# Improving a Minibinder Against a Peptidase A2 Domain, One Mutant at a Time

The target is the Peptidase A2 domain-containing protein from *Chamaesiphon polymorphus*, and the binder is a 94-residue minibinder.

Target sequence: MTLPENERTVSWNPLYPVTLAKPLGTRIGLNGRQQNIYMVVDSGSEVSLIDRELGYLLGMTLLPEEIPRTGEGVGGEIQYVNRSLDLTIDGRAFKAPVAWLISDIAPAPLLLGREVVFDLFDIKFVQAEKRIEFEWRGEGDASETAA
Starting binder sequence: NRFLRRVNLEILEFVMEIQDLAEEPFASPGDAGALNDVIFDVRQAGKAARREAGQIIREEGGTPAAQRRVRQVKRDFQREARRILEDEIRRVRQ

Co-folded model of the target and the binder:
């Protein structure tokens, strides 16, 4: 028996709902909206990644003289710029860096990476039930009121 | 390329519309897998559509004929995305 050449393996993709917005206090004309979207929770990515179109929806623009950085991606080199976004996960709001892809070579996934996010949450992958649990740990690790 | 940018934005917006529509039919905890499957499949279809649209423009330029083909790619994706949602609703209800 031979397997089909185009066999699609049904895999659970660890998607989680995230609200993204430009940082508080930023003036934005028509593009200041929050965006609610599912992102892939990716412990293999150091920093969160958003594709070009999502950045446009959040009101990002590439500055005329801004020089994109080059990084490694699946299928070759990618170009990106660093941005800061307000993220909300399970009602917990915080600021995190994101890499905004400006490359048009291939559609990129929307990745929720380790920087900041994995410091603030314990993340449990419950693959048998096809779900992810986020547990907030930020306030337990930092006693801001002890000043 | 403003035309391709606009079409790609419309594709992404439709992905998010389907995600919003999928939350109510699969709201029960036992439906978490079905919700995940729909979101994943629609996202993959959107990525394939954006890839195809980009390839058409790279190979043929922004000619009126290429633009018509790219718009058809978007419409085909939208139809497929709706079918993915509808099929999964039927699967869970069986």
């Amino acid at each position: 028996m031979t397997l089909p050449e185009n066999e699609r393996t049904v895999s659970w993709n660890p998607l989680y709902p995230v609200t993204l917005a430009k940082p508080l206090g930023t003036r934005i004309g028509l593009n200041g909206r929050q965006q609610n979207i599912y992102m892939v929770v990716d412990s293999g990515s150091e920093v969160s990644l958003i594709d070009r179109e999502l950045g446009y929806l959040l009101g990002m623009t590439l500055l005329p003289e801004e020089i994109p950085r080059t990084g490694e991606g699946v299928g070759g080199e990618i170009q990106y710029v660093n941005r800061s976004l307000d993220l909300t996960i399970d009602g917990r709001a915080f600021k995190a860096p994101v890499a905004w892809l400006i490359s048009d070579i291939a559609p990129a996934p929307l990745l929720l990476g380790r920087e900041v996010v994995f410091d603030l949450f314990d993340i449990k992958f419950v693959q048998a039930e096809k779900r992810i649990e986020f547990e907030w740990r930020g306030e337990g690790d930092a006693s801001e009121t002890a000043a | 390329n403003r035309f391709l940018r606009r079409v790609n934005l419309e594709i992404l917006e439709f992905v998010m519309e389907i995600q919003d529509l999928a939350e109510e039919p699969f709201a029960s905890p036992g439906d978490a897998g079905a919700l995940n499957d729909v979101i994943f499949d629609v996202r993959q279809a959107g990525k394939a559509a954006r890839r195809e649209a980009g390839q058409i423009i790279r190979e043929e330029g922004g000619t009126p004929a290429a633009q018509r083909r790219v718009r058809q790619v978007k419409r085909d994706f939208q139809r497929e995305a709706r079918r993915i949602l509808e099929d999964e609703i039927r699967r869970v209800r069986q």

Every structure and every binding outcome below comes from a structure prediction model; none was measured in an assay.

1. The first mutant carries L9Y on helix 1 and R58Y on helix 2. Its binding to the target is predicted to fall far short of the parent, meaning the best design so far, here the starting binder. In the parent, binder Leu9 sits against target Glu53, Tyr56 and Leu57, while binder Arg58 only grazes Asp104 and Ile105. In the mutant, the model cannot place either tyrosine reliably. Tyrosine is bulkier than leucine and carries a polar hydroxyl, which may suit the Leu9 site poorly, but the pair was tested together and neither mutation can be blamed alone. The parent stays.

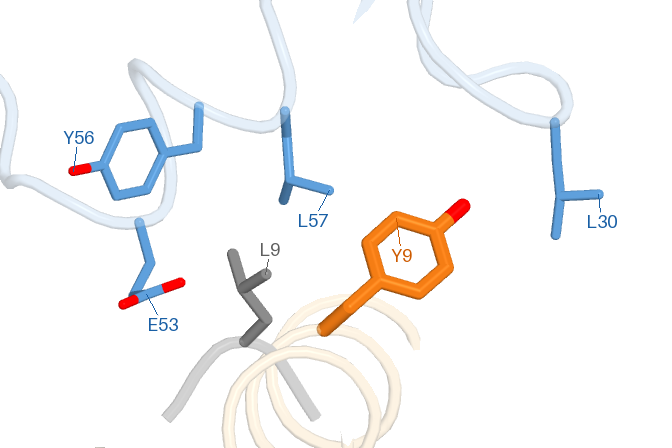
L9Y beside target Leu30, Glu53, Tyr56 and Leu57, with the old side chain gray, the new one orange and the target's residues blue. Each close-up shows one of several predicted models, with close polar atoms joined by dashes; only those that persist from model to model count as bonds in the text.

2. The next mutant is F40P, in helix 2. Following this mutation, binding to the target is predicted to be greatly reduced. The parent's Phe40 rests on target Asn13; for Pro40 the model gives no trustworthy position. Proline disrupts helices, so the damage probably reaches beyond one lost side chain. F40P is dropped.

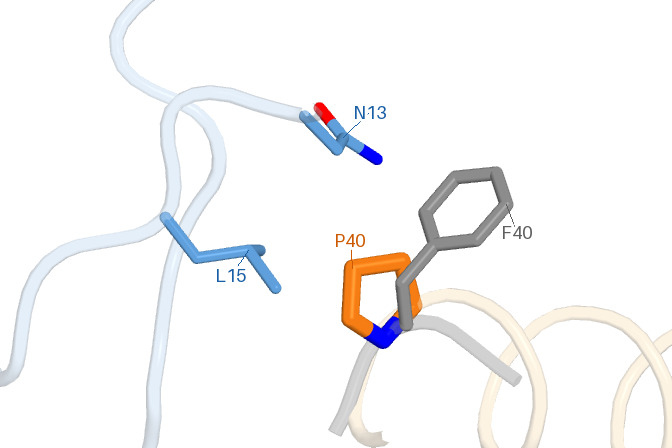
F40P beside target Asn13 and Leu15, with the mutant laid onto the parent's pose.

3. This mutant combines L12I on helix 1 with R43K on helix 2. If both are applied to the binder, predicted binding goes down sharply. Parent Leu12 lies against target Glu53, Leu54 and Leu57, and the side chain of parent Arg43 hydrogen-bonds to the backbone of target Tyr38. Neither replacement settles into a reliable position. Both mutations look conservative, since isoleucine is still apolar and lysine still positive, so keeping the general character is evidently not enough for the pair. Which one does the harm remains open, and the parent is unchanged.

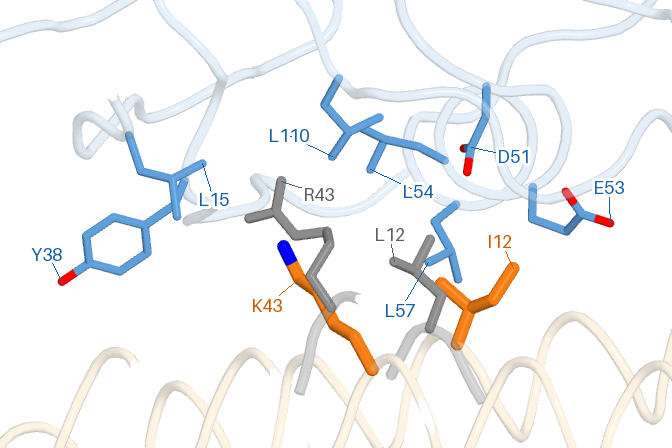
L12I and R43K beside target Leu15, Tyr38, Asp51, Glu53, Leu54, Leu57 and Leu110.

4. K47F replaces a lysine on helix 2 with phenylalanine. For this variant, target affinity is predicted to be much higher than the parent's. Lys47 leans on target Pro107, whereas Phe47 meets target Ile105, Pro109 and Leu110. The likely reason is that an apolar ring suits this greasy patch better than a charged chain does. K47F is carried forward, and the mutant becomes the new parent.

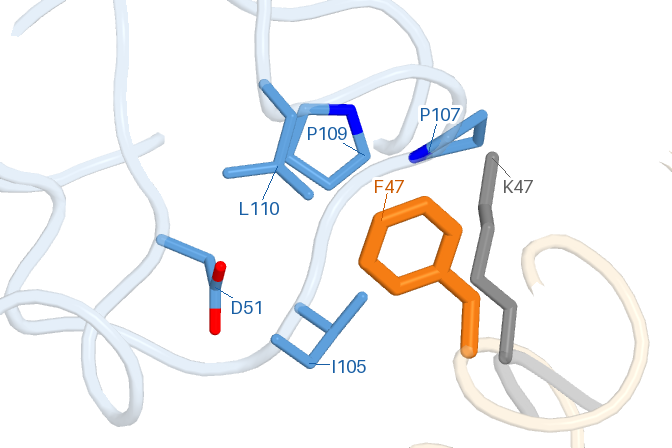
K47F beside target Asp51, Ile105, Pro107, Pro109 and Leu110.

5. L12K and R43H return to two positions already tested as a pair. Together they are thought to leave this binder far less able to bind the target, by the model's estimate. Lys12 gains a salt bridge with target Asp51 and still touches Glu53 and Leu57, but it loses the Leu54 contact that Leu12 had. His43 rests on target Ile37, where parent Arg43 makes only light contacts. Elsewhere, binder Phe47 loses target Pro109. The new salt bridge evidently does not make up for the rest, though the two mutations cannot be separated. Both are discarded.

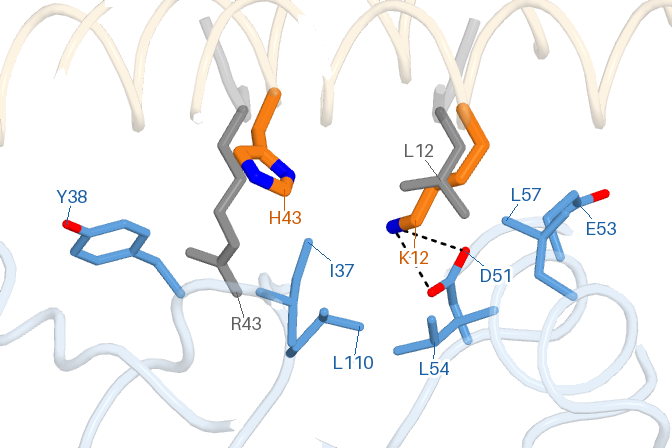
L12K and R43H beside target Ile37, Tyr38, Asp51, Glu53, Leu54, Leu57 and Leu110.

6. I39E puts a negative charge in helix 2. The predicted interface is likely much worse than the parent's. Ile39 nestles against target Leu15 and Tyr38, but the model finds no dependable place for Glu39. A plausible reason is that a charged group is costly to hold where an apolar one sat. Ile39 is kept.

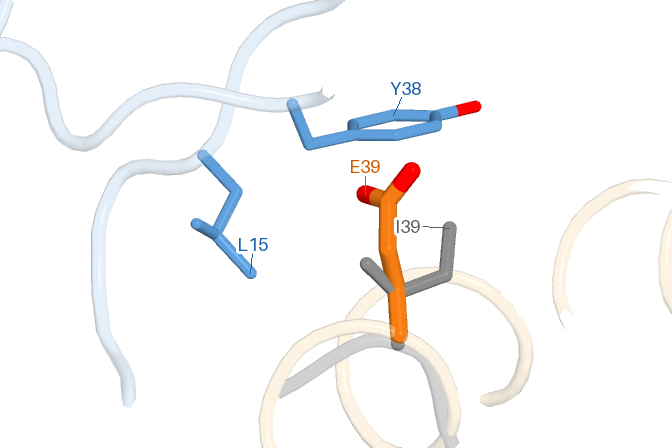
I39E beside target Leu15 and Tyr38, with the mutant laid onto the parent's pose.

7. D41Y swaps an aspartate on helix 2 for tyrosine. The mutant's binding to the target is predicted to underperform the parent's. Neither Asp41 nor Tyr41 holds a lasting contact with the target, so the contacts do not explain the drop. The parent keeps Asp41.

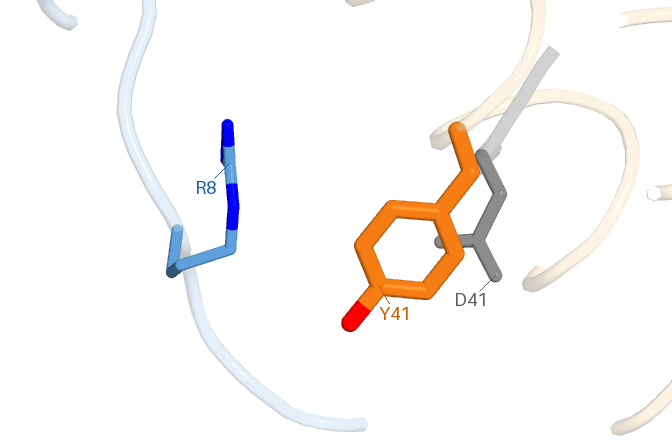
D41Y, with target Arg8 the nearest residue drawn.

8. This mutant pairs E13L on helix 1 with D41S on helix 2. Following the two mutations, binding to the target is predicted to be greatly reduced. Glu13 and Leu13 both lie against target Leu57, and position 41 again has no stable partner on the target. An apolar leucine facing an apolar leucine might have seemed an improvement, yet the contacts give no reason for so large a loss, and the pair hides which mutation matters more. Neither is kept.

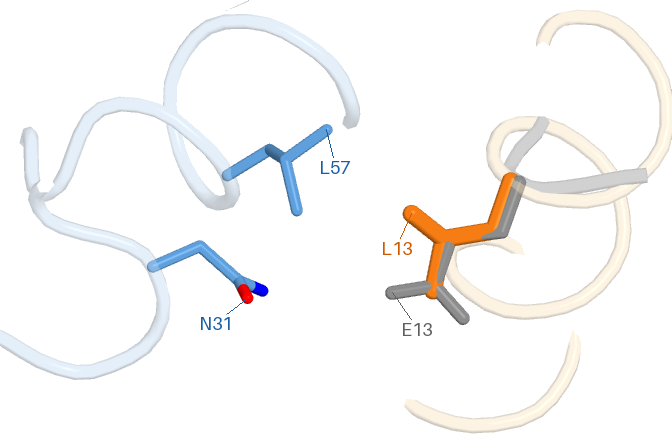
E13L beside target Asn31 and Leu57.

9. F40W exchanges one aromatic residue on helix 2 for a larger one. If it is applied to the binder, predicted binding goes up. The parent's Phe40 touches target Arg8, Asn13 and Leu15; Trp40 keeps Asn13 and Leu15 but lets go of Arg8, and binder Phe47 loses Pro109. The contact list therefore shrinks while the prediction improves, so it does not account for the gain. F40W joins K47F in the new parent.

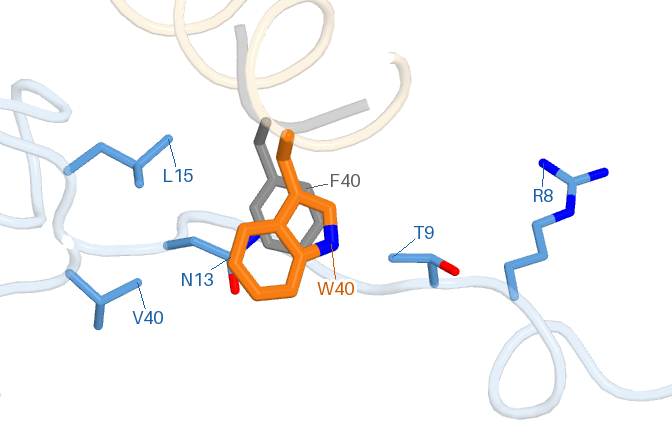
F40W beside target Arg8, Thr9, Asn13, Leu15 and Val40.

10. I39R places a long, positive side chain at the helix 2 position where glutamate was tried. For this variant, target affinity is predicted to be lower than the parent's. Arg39 stays against target Tyr38 and adds a hydrogen bond to it, but gives up Leu15. On helix 1, binder Met16 loses target Gln35, and binder Glu23 loses its hydrogen bond to Tyr38. The charged chain probably cannot replace isoleucine's apolar contact with Leu15. Ile39 stays.

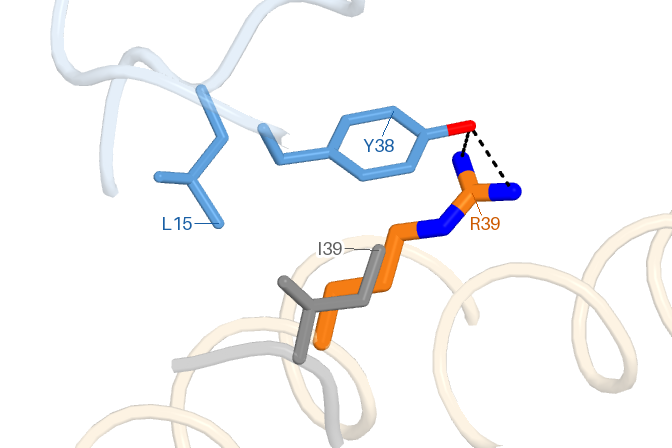
I39R beside target Leu15 and Tyr38.

11. G33D adds a negative side chain near the start of helix 2. The mutation is thought to leave this binder far less able to bind the target, according to the prediction. Gly33 only brushes target Lys130, while Asp33 rests on it, and binder Asn36 gains target Asn13. Opposite charges near each other should help, so the visible contacts do not explain the loss. Gly33 is retained.

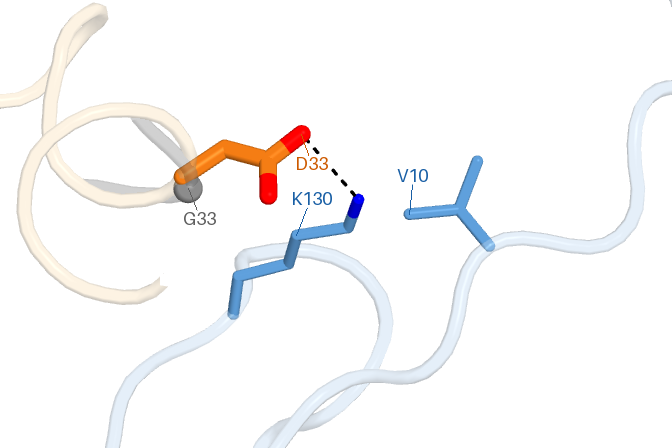
G33D beside target Val10 and Lys130.

12. R50N shortens a helix 2 side chain and removes its charge. The predicted interface is likely worse than the parent's. Arg50 forms salt bridges with target Asp51 and Glu53; Asn50 has no lasting contact, and binder Arg43 also loses target Leu110. The missing positive charge opposite two acidic residues is the probable cause. Arg50 stays.

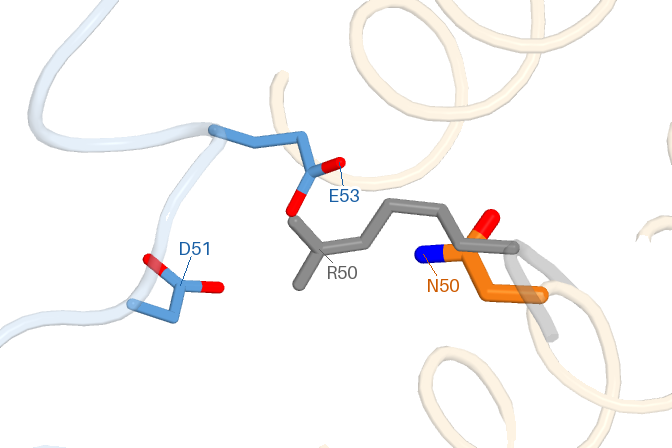
R50N beside target Asp51 and Glu53.

13. I39D tests a shorter acidic residue at position 39. The mutant's binding to the target is predicted to fall far short of the parent's. Ile39's contacts with target Leu15 and Tyr38 have no dependable replacement, because the model cannot position Asp39 with confidence. As with glutamate, negative charge probably sits badly here. The mutation is rejected.

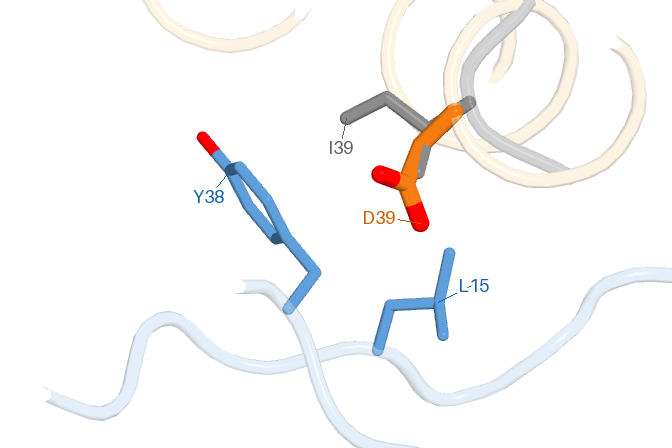
I39D beside target Leu15 and Tyr38.

14. I39F keeps position 39 apolar but makes it larger and aromatic. Following this mutation, binding to the target is predicted to be greatly reduced. Phe39 holds target Tyr38 but loses Leu15. Binder Asn36 gains Asn13 and binder Phe47 gains Pro107, while binder Gln19 loses Tyr38 and binder Trp40 loses Leu15. The ring may simply be too big for a site that isoleucine fills. The parent is unchanged.

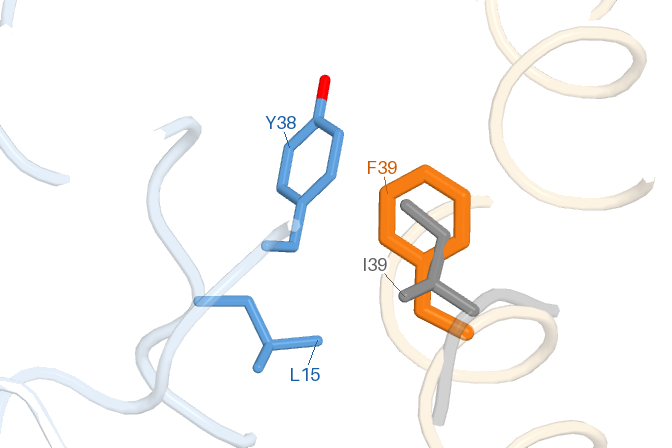
I39F beside target Leu15 and Tyr38.

15. R5V and N8E both alter helix 1. If they are applied to the binder, predicted binding goes down. Val5 still touches target Tyr56, as Arg5 does. Glu8 forms a salt bridge with target Arg52 but lies close to Glu53, which Asn8 also touches. Elsewhere, binder Asp37 gains a salt bridge with Lys130, and binder Phe47 gains Pro107 and Pro109. Repulsion between Glu8 and Glu53 may outweigh these gains, but the effect of R5V cannot be separated out. Both are dropped.

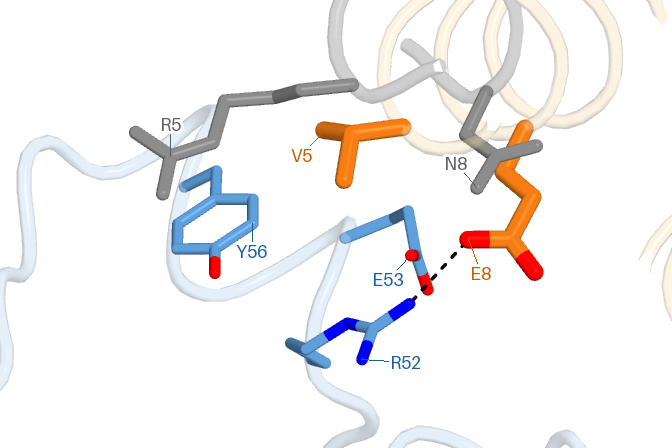
R5V and N8E beside target Arg52, Glu53 and Tyr56.

16. N8L and M16L bring two leucines into helix 1. For this variant, target affinity is predicted to be higher than the parent's. Leu8 keeps the contact with target Glu53 that Asn8 had. Met16 rests on target Gln35 and Ile37, whereas Leu16 only skims Gln35, Asn36, Ile37 and Leu57. The contacts do not explain the gain, and the two mutations share the credit. Both are carried forward.

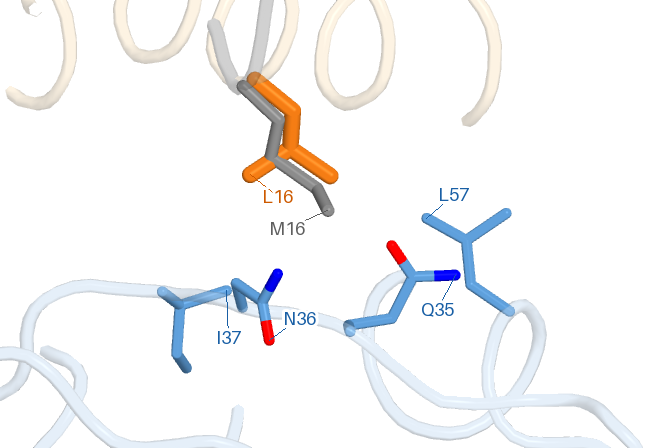
M16L beside target Gln35, Asn36, Ile37 and Leu57.

This mutant is the overall best. It carries N8L, M16L, F40W and K47F, and its predicted binding is far better than the starting design's.

Final binder sequence: NRFLRRVLLEILEFVLEIQDLAEEPFASPGDAGALNDVIWDVRQAGFAARREAGQIIREEGGTPAAQRRVRQVKRDFQREARRILEDEIRRVRQ

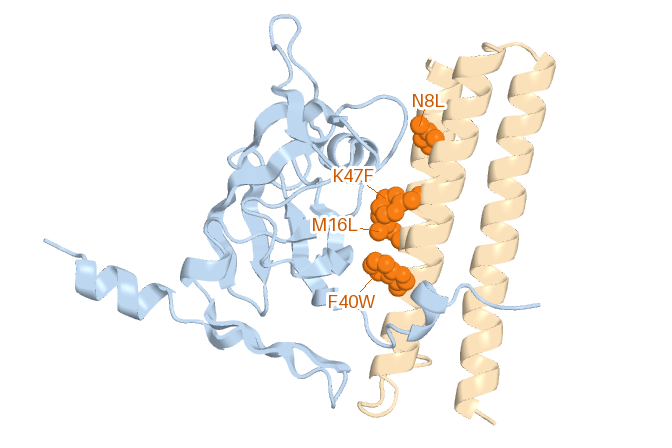
The whole final complex, with the target pale blue, the binder pale orange, and the side chains that differ from the start shown as orange spheres.

What does this target want from a binder? The predictions favor two helices with distinct jobs. On helix 1, Leu9 and Leu12 cover target Glu53, Tyr56 and Leu57, with Leu12 also reaching Leu54. Leucine is the safer choice at both, though every replacement there was tested alongside another mutation. Position 8 accepts leucine, at least together with M16L, while glutamate near Glu53 looks risky.

On helix 2, position 39 gives the clearest lesson: it favors isoleucine against Leu15 and Tyr38, and acidic, basic and larger aromatic replacements all lose. Position 40 favors an aromatic residue, tryptophan over phenylalanine, and proline should be avoided. Position 47 favors phenylalanine over lysine beside the apolar stretch around Pro109. Position 50 favors arginine, whose positive charge pairs with Asp51 and Glu53. Arg43, which bonds to the backbone of Tyr38, is best left alone, although its replacements were tested only in pairs. Gly33 and Asp41 are also best kept, for reasons the contacts do not reveal. New contacts alone are a poor guide: several mutants gained them and were still predicted to bind worse.